The target was actin-related protein 2/3 complex subunit 5 from Basidiomycota, or possibly one domain of it. The complex it belongs to nucleates branched actin filaments.

Target sequence: MDNFRKIDIDQYDEDVISNEELVEPYPKSPEQALSDAKAKPTEVRTLIGRGDIAGALALILTDYPYGPNVVEAKTVTLQSLLEIVNSTKSSDISAAVKAISLDQRDALMKYLYKGLELGGEGEGINCAVLLGWHERLTEVAGTGCIVRAMSDRRTV

The starting design was a 68-residue minibinder: SEIERILRYLERLAKQQGDEDAIRSVAKLRKAVEEGDEEEILRVVKNVKSKYMKILMKMFVKVLEAEQ

Predicted complex (target, then binder):
Amino acid sequence: MDNFRKIDIDQYDEDVISNEELVEPYPKSPEQALSDAKAKPTEVRTLIGRGDIAGALALILTDYPYGPNVVEAKTVTLQSLLEIVNSTKSSDISAAVKAISLDQRDALMKYLYKGLELGGEGEGINCAVLLGWHERLTEVAGTGCIVRAMSDRRTV
Amino acid sequence: SEIERILRYLERLAKQQGDEDAIRSVAKLRKAVEEGDEEEILRVVKNVKSKYMKILMKMFVKVLEAEQ
Repeated sequence: MDNFRKIDIDQYDEDVISNEELVEPYPKSPEQALSDAKAKPTEVRTLIGRGDIAGALALILTDYPYGPNVVEAKTVTLQSLLEIVNSTKSSDISAAVKAISLDQRDALMKYLYKGLELGGEGEGINCAVLLGWHERLTEVAGTGCIVRAMSDRRTV
Repeated sequence: SEIERILRYLERLAKQQGDEDAIRSVAKLRKAVEEGDEEEILRVVKNVKSKYMKILMKMFVKVLEAEQ
């Protein structure tokens, strides 16, 4: 009698259906993640204005928010990423990608795929820009970057 | 042209990946684009097996639509 009840309790444990078992959890609260993300746009714009694209990328690609519980922070961070991407001359992309770290290149590829999947109506120019970034990043980082980005459990 | 540049990139990428399905799919995509066969374009994008290529092809279609 008691064995069945103990088994039933374990079967109904939220660990069985927890999103934490399927994805990597973000180590900050949603409020802290959002605060951190909202603190970056002004400096991103300053770095873009100086032509420091690699600095702008490194800023937003360091400690970026991921996972299912920090949606607002992820949205703010993606917007900052797209602002950098859309503000960068085609001739400057390769240099910017070469100047960021391996981990930042893989994170950038995740964001490029997120932007490509979310590419909306009336963003044809953005689609061509995102495809151009994908090409330049792949040339620098190799196609293994795509494989790592597509399989990373830290969802952006 | 921008369209031709993107098609060449997709072809190169599929070959670099050793992705036989993607290689065949990009060849079909090029032919469909050259013939203006919108139905075949959408079929190629739907049927390509790899997610990385399917997403790129969807964005390529958006670039095509914007050049209308």

The site was a mostly helical surface of the target. It combined nonpolar side chains (L116, C127, A128, L131, I146, M150) with Y113, H134, T138 and T143, the charged E117, E135 and R136, and a loop containing G119 and G120. The binder faced it with helices 1 and 4.

All structures and binding effects described here were computed, and none was measured. Each trial mutated the template, meaning the best design so far, and was compared with it.

## Trial 1: positions 2 and 56

Changing E to I at position 2 and L to A at position 56 was predicted to diminish binding sharply. In the template, E2 on helix 1 only grazed the target's A128, whereas L56 on helix 4 lay against Y113, L131 and H134. The mutant could not be placed on the target with confidence. Shortening a leucine nestled among those side chains seemed the likelier cause, although this trial could not separate the mutations. Neither was kept.

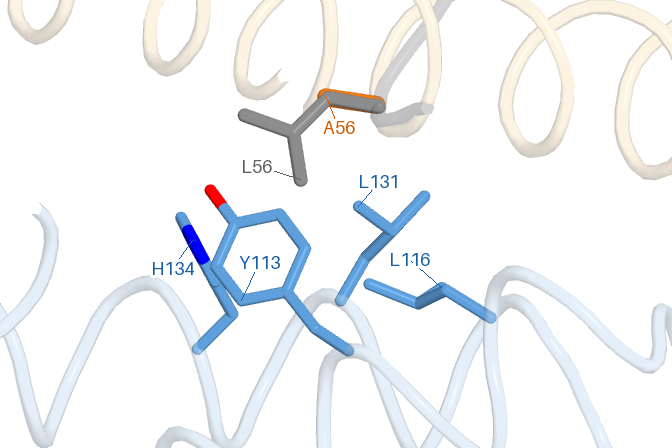
L to A at position 56 near target Y113, L116, L131 and H134, with the old side chain gray, the new one orange and target residues blue. The close-ups each come from a single predicted structure, whose polar contacts are dashed; some don't hold up in repeat predictions, and the text doesn't count them.

## Trial 2: position 2

With E to D at position 2, predicted affinity stayed about level. Aspartate kept the negative charge on a shorter side chain and, like glutamate, just brushed the target's A128. So marginal a contact probably had little to lose, and the template stood.

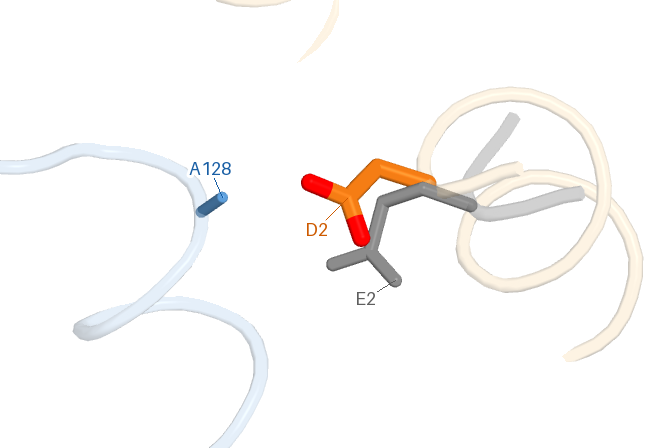
E to D at position 2 beside target A128.

## Trial 3: positions 9 and 51

Y to H at position 9, together with K to E at position 51, made the design more likely to bind, by the model. On helix 1, Y9 had hydrogen-bonded to the target's H134, including its backbone, and to T138. The smaller histidine kept a hydrogen bond to H134 and still rested against H134 and E135. On helix 4, K51 had leaned on the target's M150, while E51 found no lasting partner.

Elsewhere, binder E2 settled against A128, but the salt bridge from binder R5 to E135 disappeared, as did hydrogen bonds from binder Q17 to T143 and from the backbone of binder Y52 to Y113. These mostly lost contacts did not explain the gain, and neither mutation could be credited alone. Both entered the template.

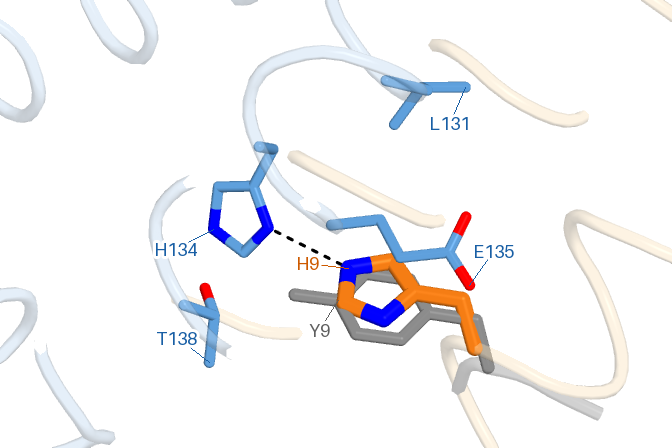
Y to H at position 9 among target L131, H134, E135 and T138.

## Trial 4: positions 13 and 56

Predicted affinity decreased steeply with L to A at position 13 and L to Q at position 56. L13 on helix 1 had covered the target's I146, and L56 had fitted against Y113, L131 and H134. No reliable binding arrangement emerged for the mutant. Trimming one leucine and making the other polar plausibly weakened nonpolar packing on both helices, though their shares were unknown. Both leucines were retained.

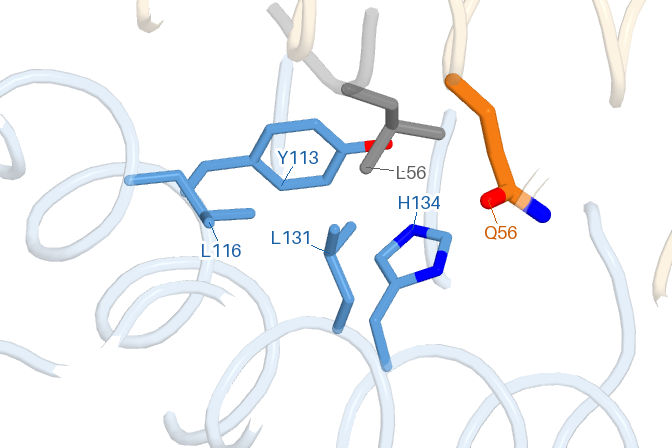
L to Q at position 56 near target Y113, L116, L131 and H134.

## Trial 5: position 16

Mutating Q to H at position 16 left the design about as likely to bind, by the model. Either side chain on helix 1 rested on the target's T143. Binder Q17 and Y52 regained their hydrogen bonds, and E51 took over from Y52 against M150. That these shifts brought no net benefit suggested that the hydrogen bonds mattered little. The mutation was not carried forward.

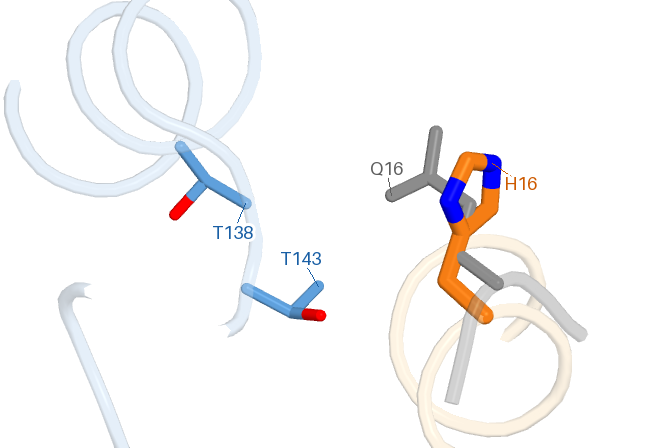
Q to H at position 16 near target T138 and T143.

## Trial 6: position 56

L to H at position 56 was predicted to diminish binding greatly. Histidine stayed against the target's Y113 and H134 and even formed hydrogen bonds to both, but it gave up leucine's contact with L131. Other packing was also lost: binder L13 on I146, M59 on G119 and K62 on C127.

This single mutation showed that position 56 was sensitive in its own right. Taken with the alanine and glutamine variants, it suggested a need for a sizeable nonpolar side chain, for which hydrogen bonds were no substitute. L56 stayed.

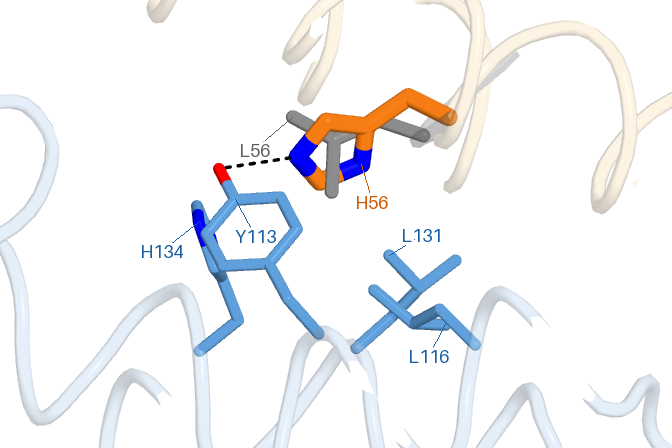
L to H at position 56 among target Y113, L116, L131 and H134.

## Trial 7: position 5

After R to H at position 5, the design was far less likely to bind, by the model. R5 on helix 1 had only skimmed the target's E135 in this template. The mutant docked differently, with H5 lightly touching C127, A128 and L131. Arginine's reach and positive charge may have helped orient the helix toward E135, but so faint a contact did not readily account for the size of the loss. The template kept R5.

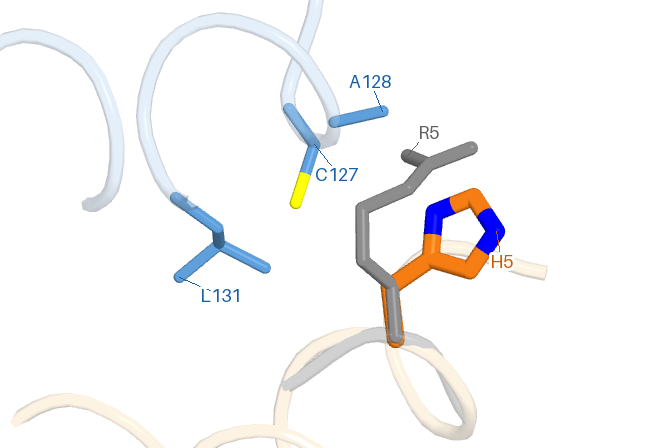
R to H at position 5 near target C127, A128 and L131, with the old binder laid onto the new pose.

## Trial 8: position 52

Y to P at position 52 was predicted to boost binding. Proline on helix 4 met the same target residues as tyrosine had, Y113, I146 and M150, so a change of partners could not explain the gain. Its compact ring may have suited this nonpolar patch, or its restricted backbone may have favored a useful local shape, even though proline often disrupts helices. P52 joined the template.

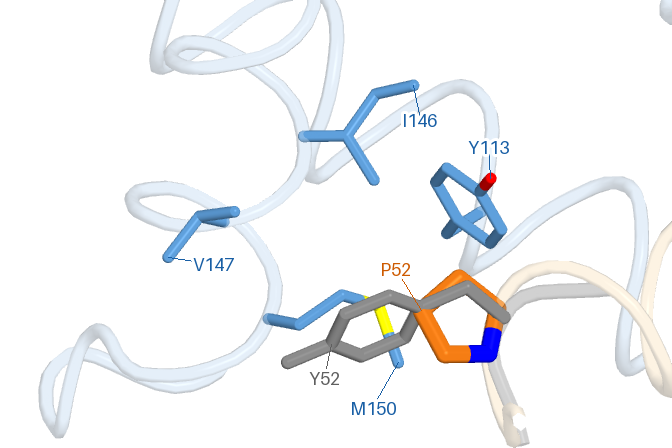
Y to P at position 52 facing target Y113, I146, V147 and M150.

## Trial 9: position 17

Predicted affinity hardly moved with Q to M at position 17. Methionine on helix 1 lay against the target's T143 just as glutamine had. Binder E51 gained contact with M150, and the backbone of P52 gained a hydrogen bond to Y113. The spot beside T143 appeared to accept polar and nonpolar side chains of similar length, and Q17 remained.

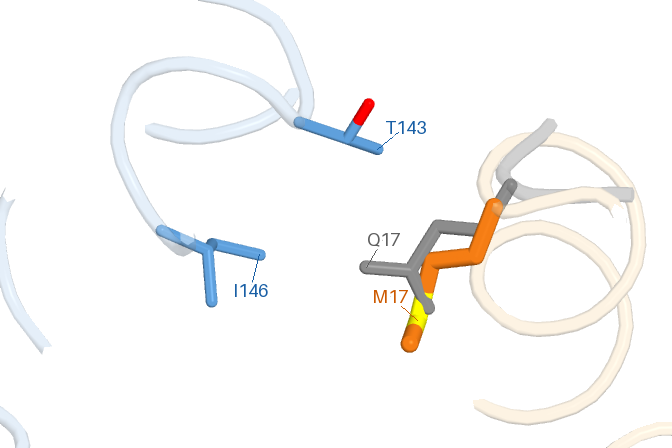
Q to M at position 17 near target T143 and I146.

## Trial 10: position 2

E to R at position 2 had no appreciable effect on predicted binding. Both residues sat against the target's A128. A methyl group offers no charged partner, which may be why reversing the charge mattered so little. The template was unchanged.

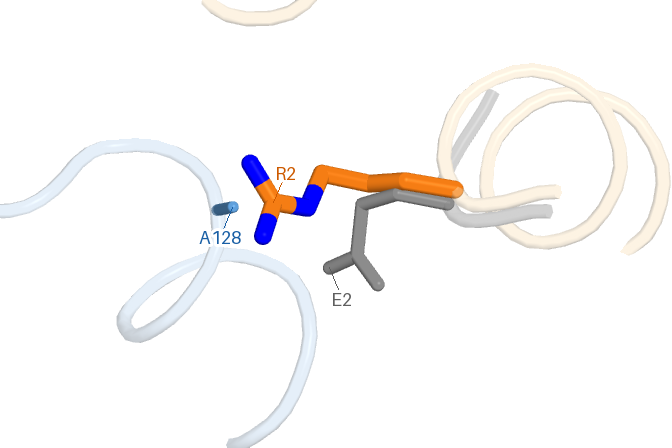
E to R at position 2 beside target A128.

## Trial 11: position 52

When P was changed to I at position 52, predicted affinity decreased. Isoleucine held on to the target's I146 and M150 but lost Y113. That loss may have contributed, yet tyrosine had reached Y113 and also fared less well than proline. The three residues together pointed to proline's shape or backbone constraint more than to nonpolar character alone. P52 was kept.

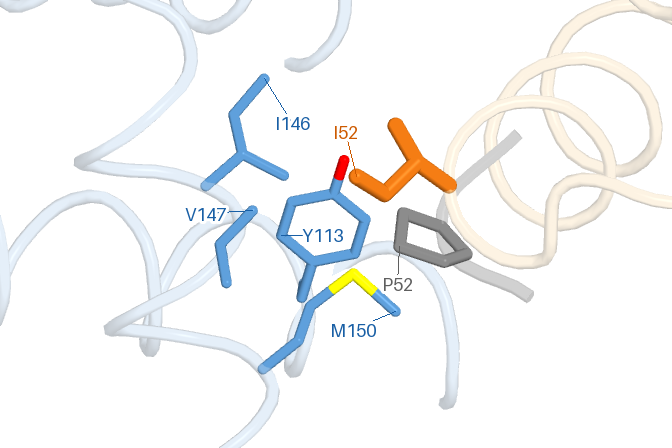
P to I at position 52 facing target Y113, I146, V147 and M150.

## Trial 12: position 2

The design with E to I at position 2 was neither more nor less likely to bind, by the model. Isoleucine made only glancing contact with the target's A128, where glutamate had packed, and was not adopted. Its harmlessness here, albeit on a later template, supported the inference that alanine at position 56 had caused the loss in trial 1.

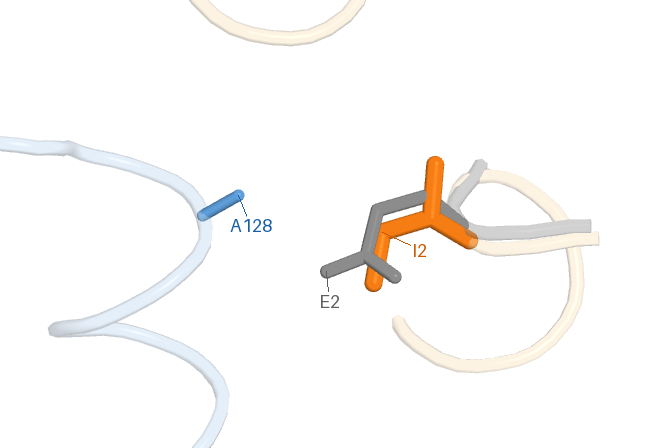
E to I at position 2 beside target A128.

## Trial 13: positions 13 and 62

Combining L to V at position 13 with K to E at position 62 left predicted affinity roughly the same. Valine traded leucine's packing on the target's I146 for faint contacts with H134, T138, T143 and I146. On helix 4, E62 stayed against C127 and added a hydrogen bond to the backbone of G120. Meanwhile, binder E2 loosened from A128 and L56 from L131. The mutations could have been individually neutral or could have offset each other, and neither was carried forward.

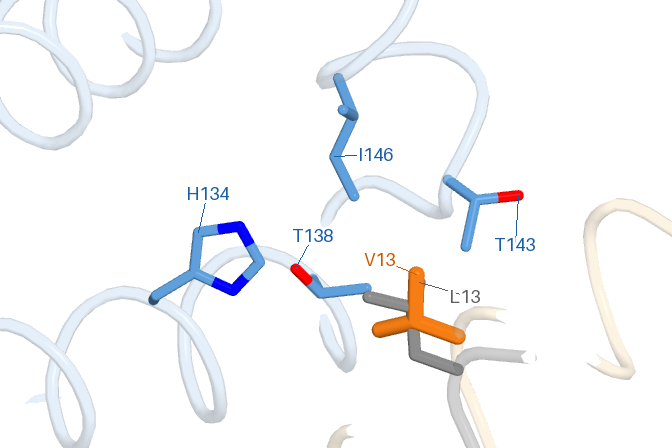
L to V at position 13 near target H134, T138, T143 and I146.

## Trial 14: position 59

By the model, M to G at position 59 made binding more likely. Methionine on helix 4 had pressed against the target's L116, G119, C127 and L131, while glycine barely reached L116, C127 and L131. Reduced contact did not itself explain the gain. One possibility was that methionine crowded this spot and its removal let the helix sit more comfortably, despite glycine's usual cost to helix stability. G59 became part of the template.

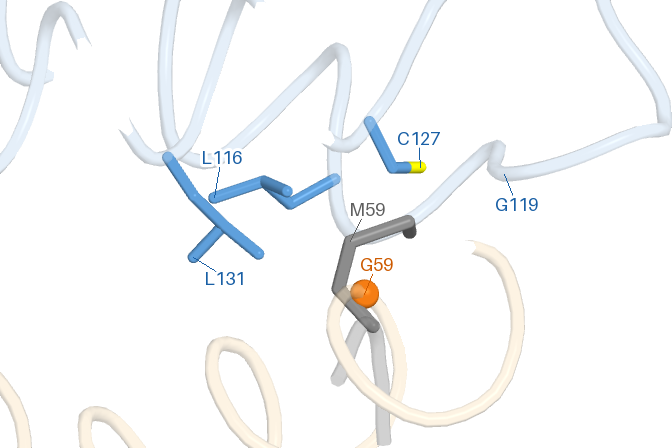
M to G at position 59 facing target L116, G119, C127 and L131.

## Trial 15: positions 6 and 59

Pairing I to W at position 6 with G to M at position 59 was predicted to diminish binding. I6 on helix 1 had rested on the target's L131, and tryptophan spread across A128, L131, G132 and E135. Methionine recovered its earlier contacts. Binder L13 gained T143, but L56 lost its packing on L131.

Added bulk around L131 may have displaced L56. However, restoring methionine undid the previous gain and could have accounted for the decline alone, so tryptophan's effect remained uncertain. Both mutations were dropped.

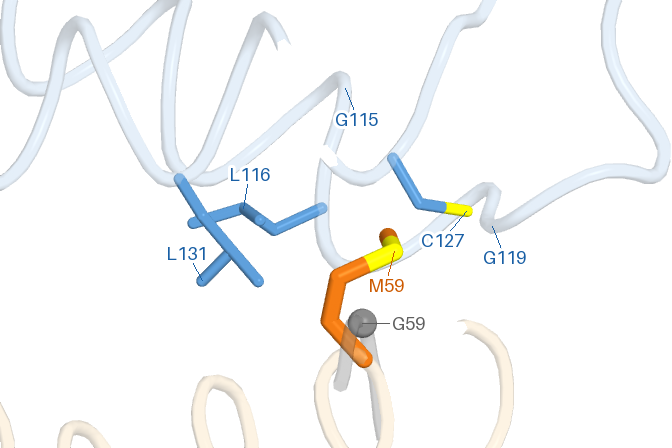
G to M at position 59 facing target G115, L116, G119, C127 and L131.

## Trial 16: position 13

L to I at position 13 made little difference to predicted affinity. Isoleucine covered the target's I146 as leucine had. Binder H9 gained packing on T138 and Q16 on T143, while L56 lost it on L131. Either branched nonpolar side chain seemed adequate here, and the template kept L13.

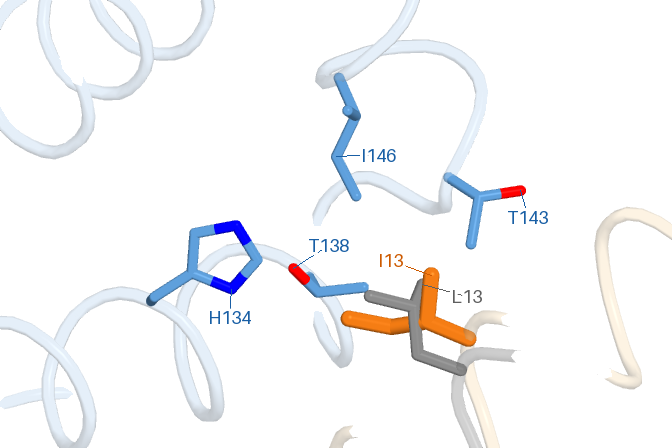
L to I at position 13 near target H134, T138, T143 and I146.

## The final design

The best design was the template from trial 14: SEIERILRHLERLAKQQGDEDAIRSVAKLRKAVEEGDEEEILRVVKNVKSEPMKILMKGFVKVLEAEQ

It carried Y to H at position 9, K to E at position 51, Y to P at position 52 and M to G at position 59. It was far more likely to bind than the starting design, by the model, and its interface was predicted with confidence.

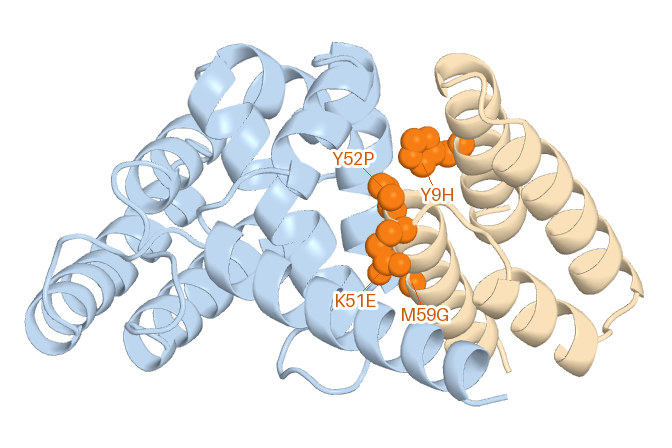
The whole final complex, with the target pale blue, the binder pale orange and side chains that differ from the start shown as orange spheres.

## What this target wants from a binder

The predictions favored a nonpolar core on helix 4, with leucine at position 56 against the target's Y113, L131 and H134. Proline was preferred at position 52, facing Y113, I146 and M150, and glycine over methionine at position 59. Binder I55, against Y113, L116 and E117, and V63, against C127 and A128, completed this face but were never varied.

On helix 1, the favored design placed I6 on the target's L131, leucine or isoleucine at position 13 on I146, and H9 in a hydrogen bond with H134. H9 was only tested together with E51, which ended up near the like-charged E117. Binder R5 and the unvaried R12 formed salt bridges with E135 in the final model, although R5 also lay close to the positive R136. Positions 2, 16 and 17 tolerated the substitutions tried on their own.

The predictions argued against small or polar residues at position 56, histidine at position 5, and tyrosine or isoleucine in place of P52. Extra hydrogen bonds or broader contact did not reliably raise predicted affinity, and every improvement involved a smaller side chain.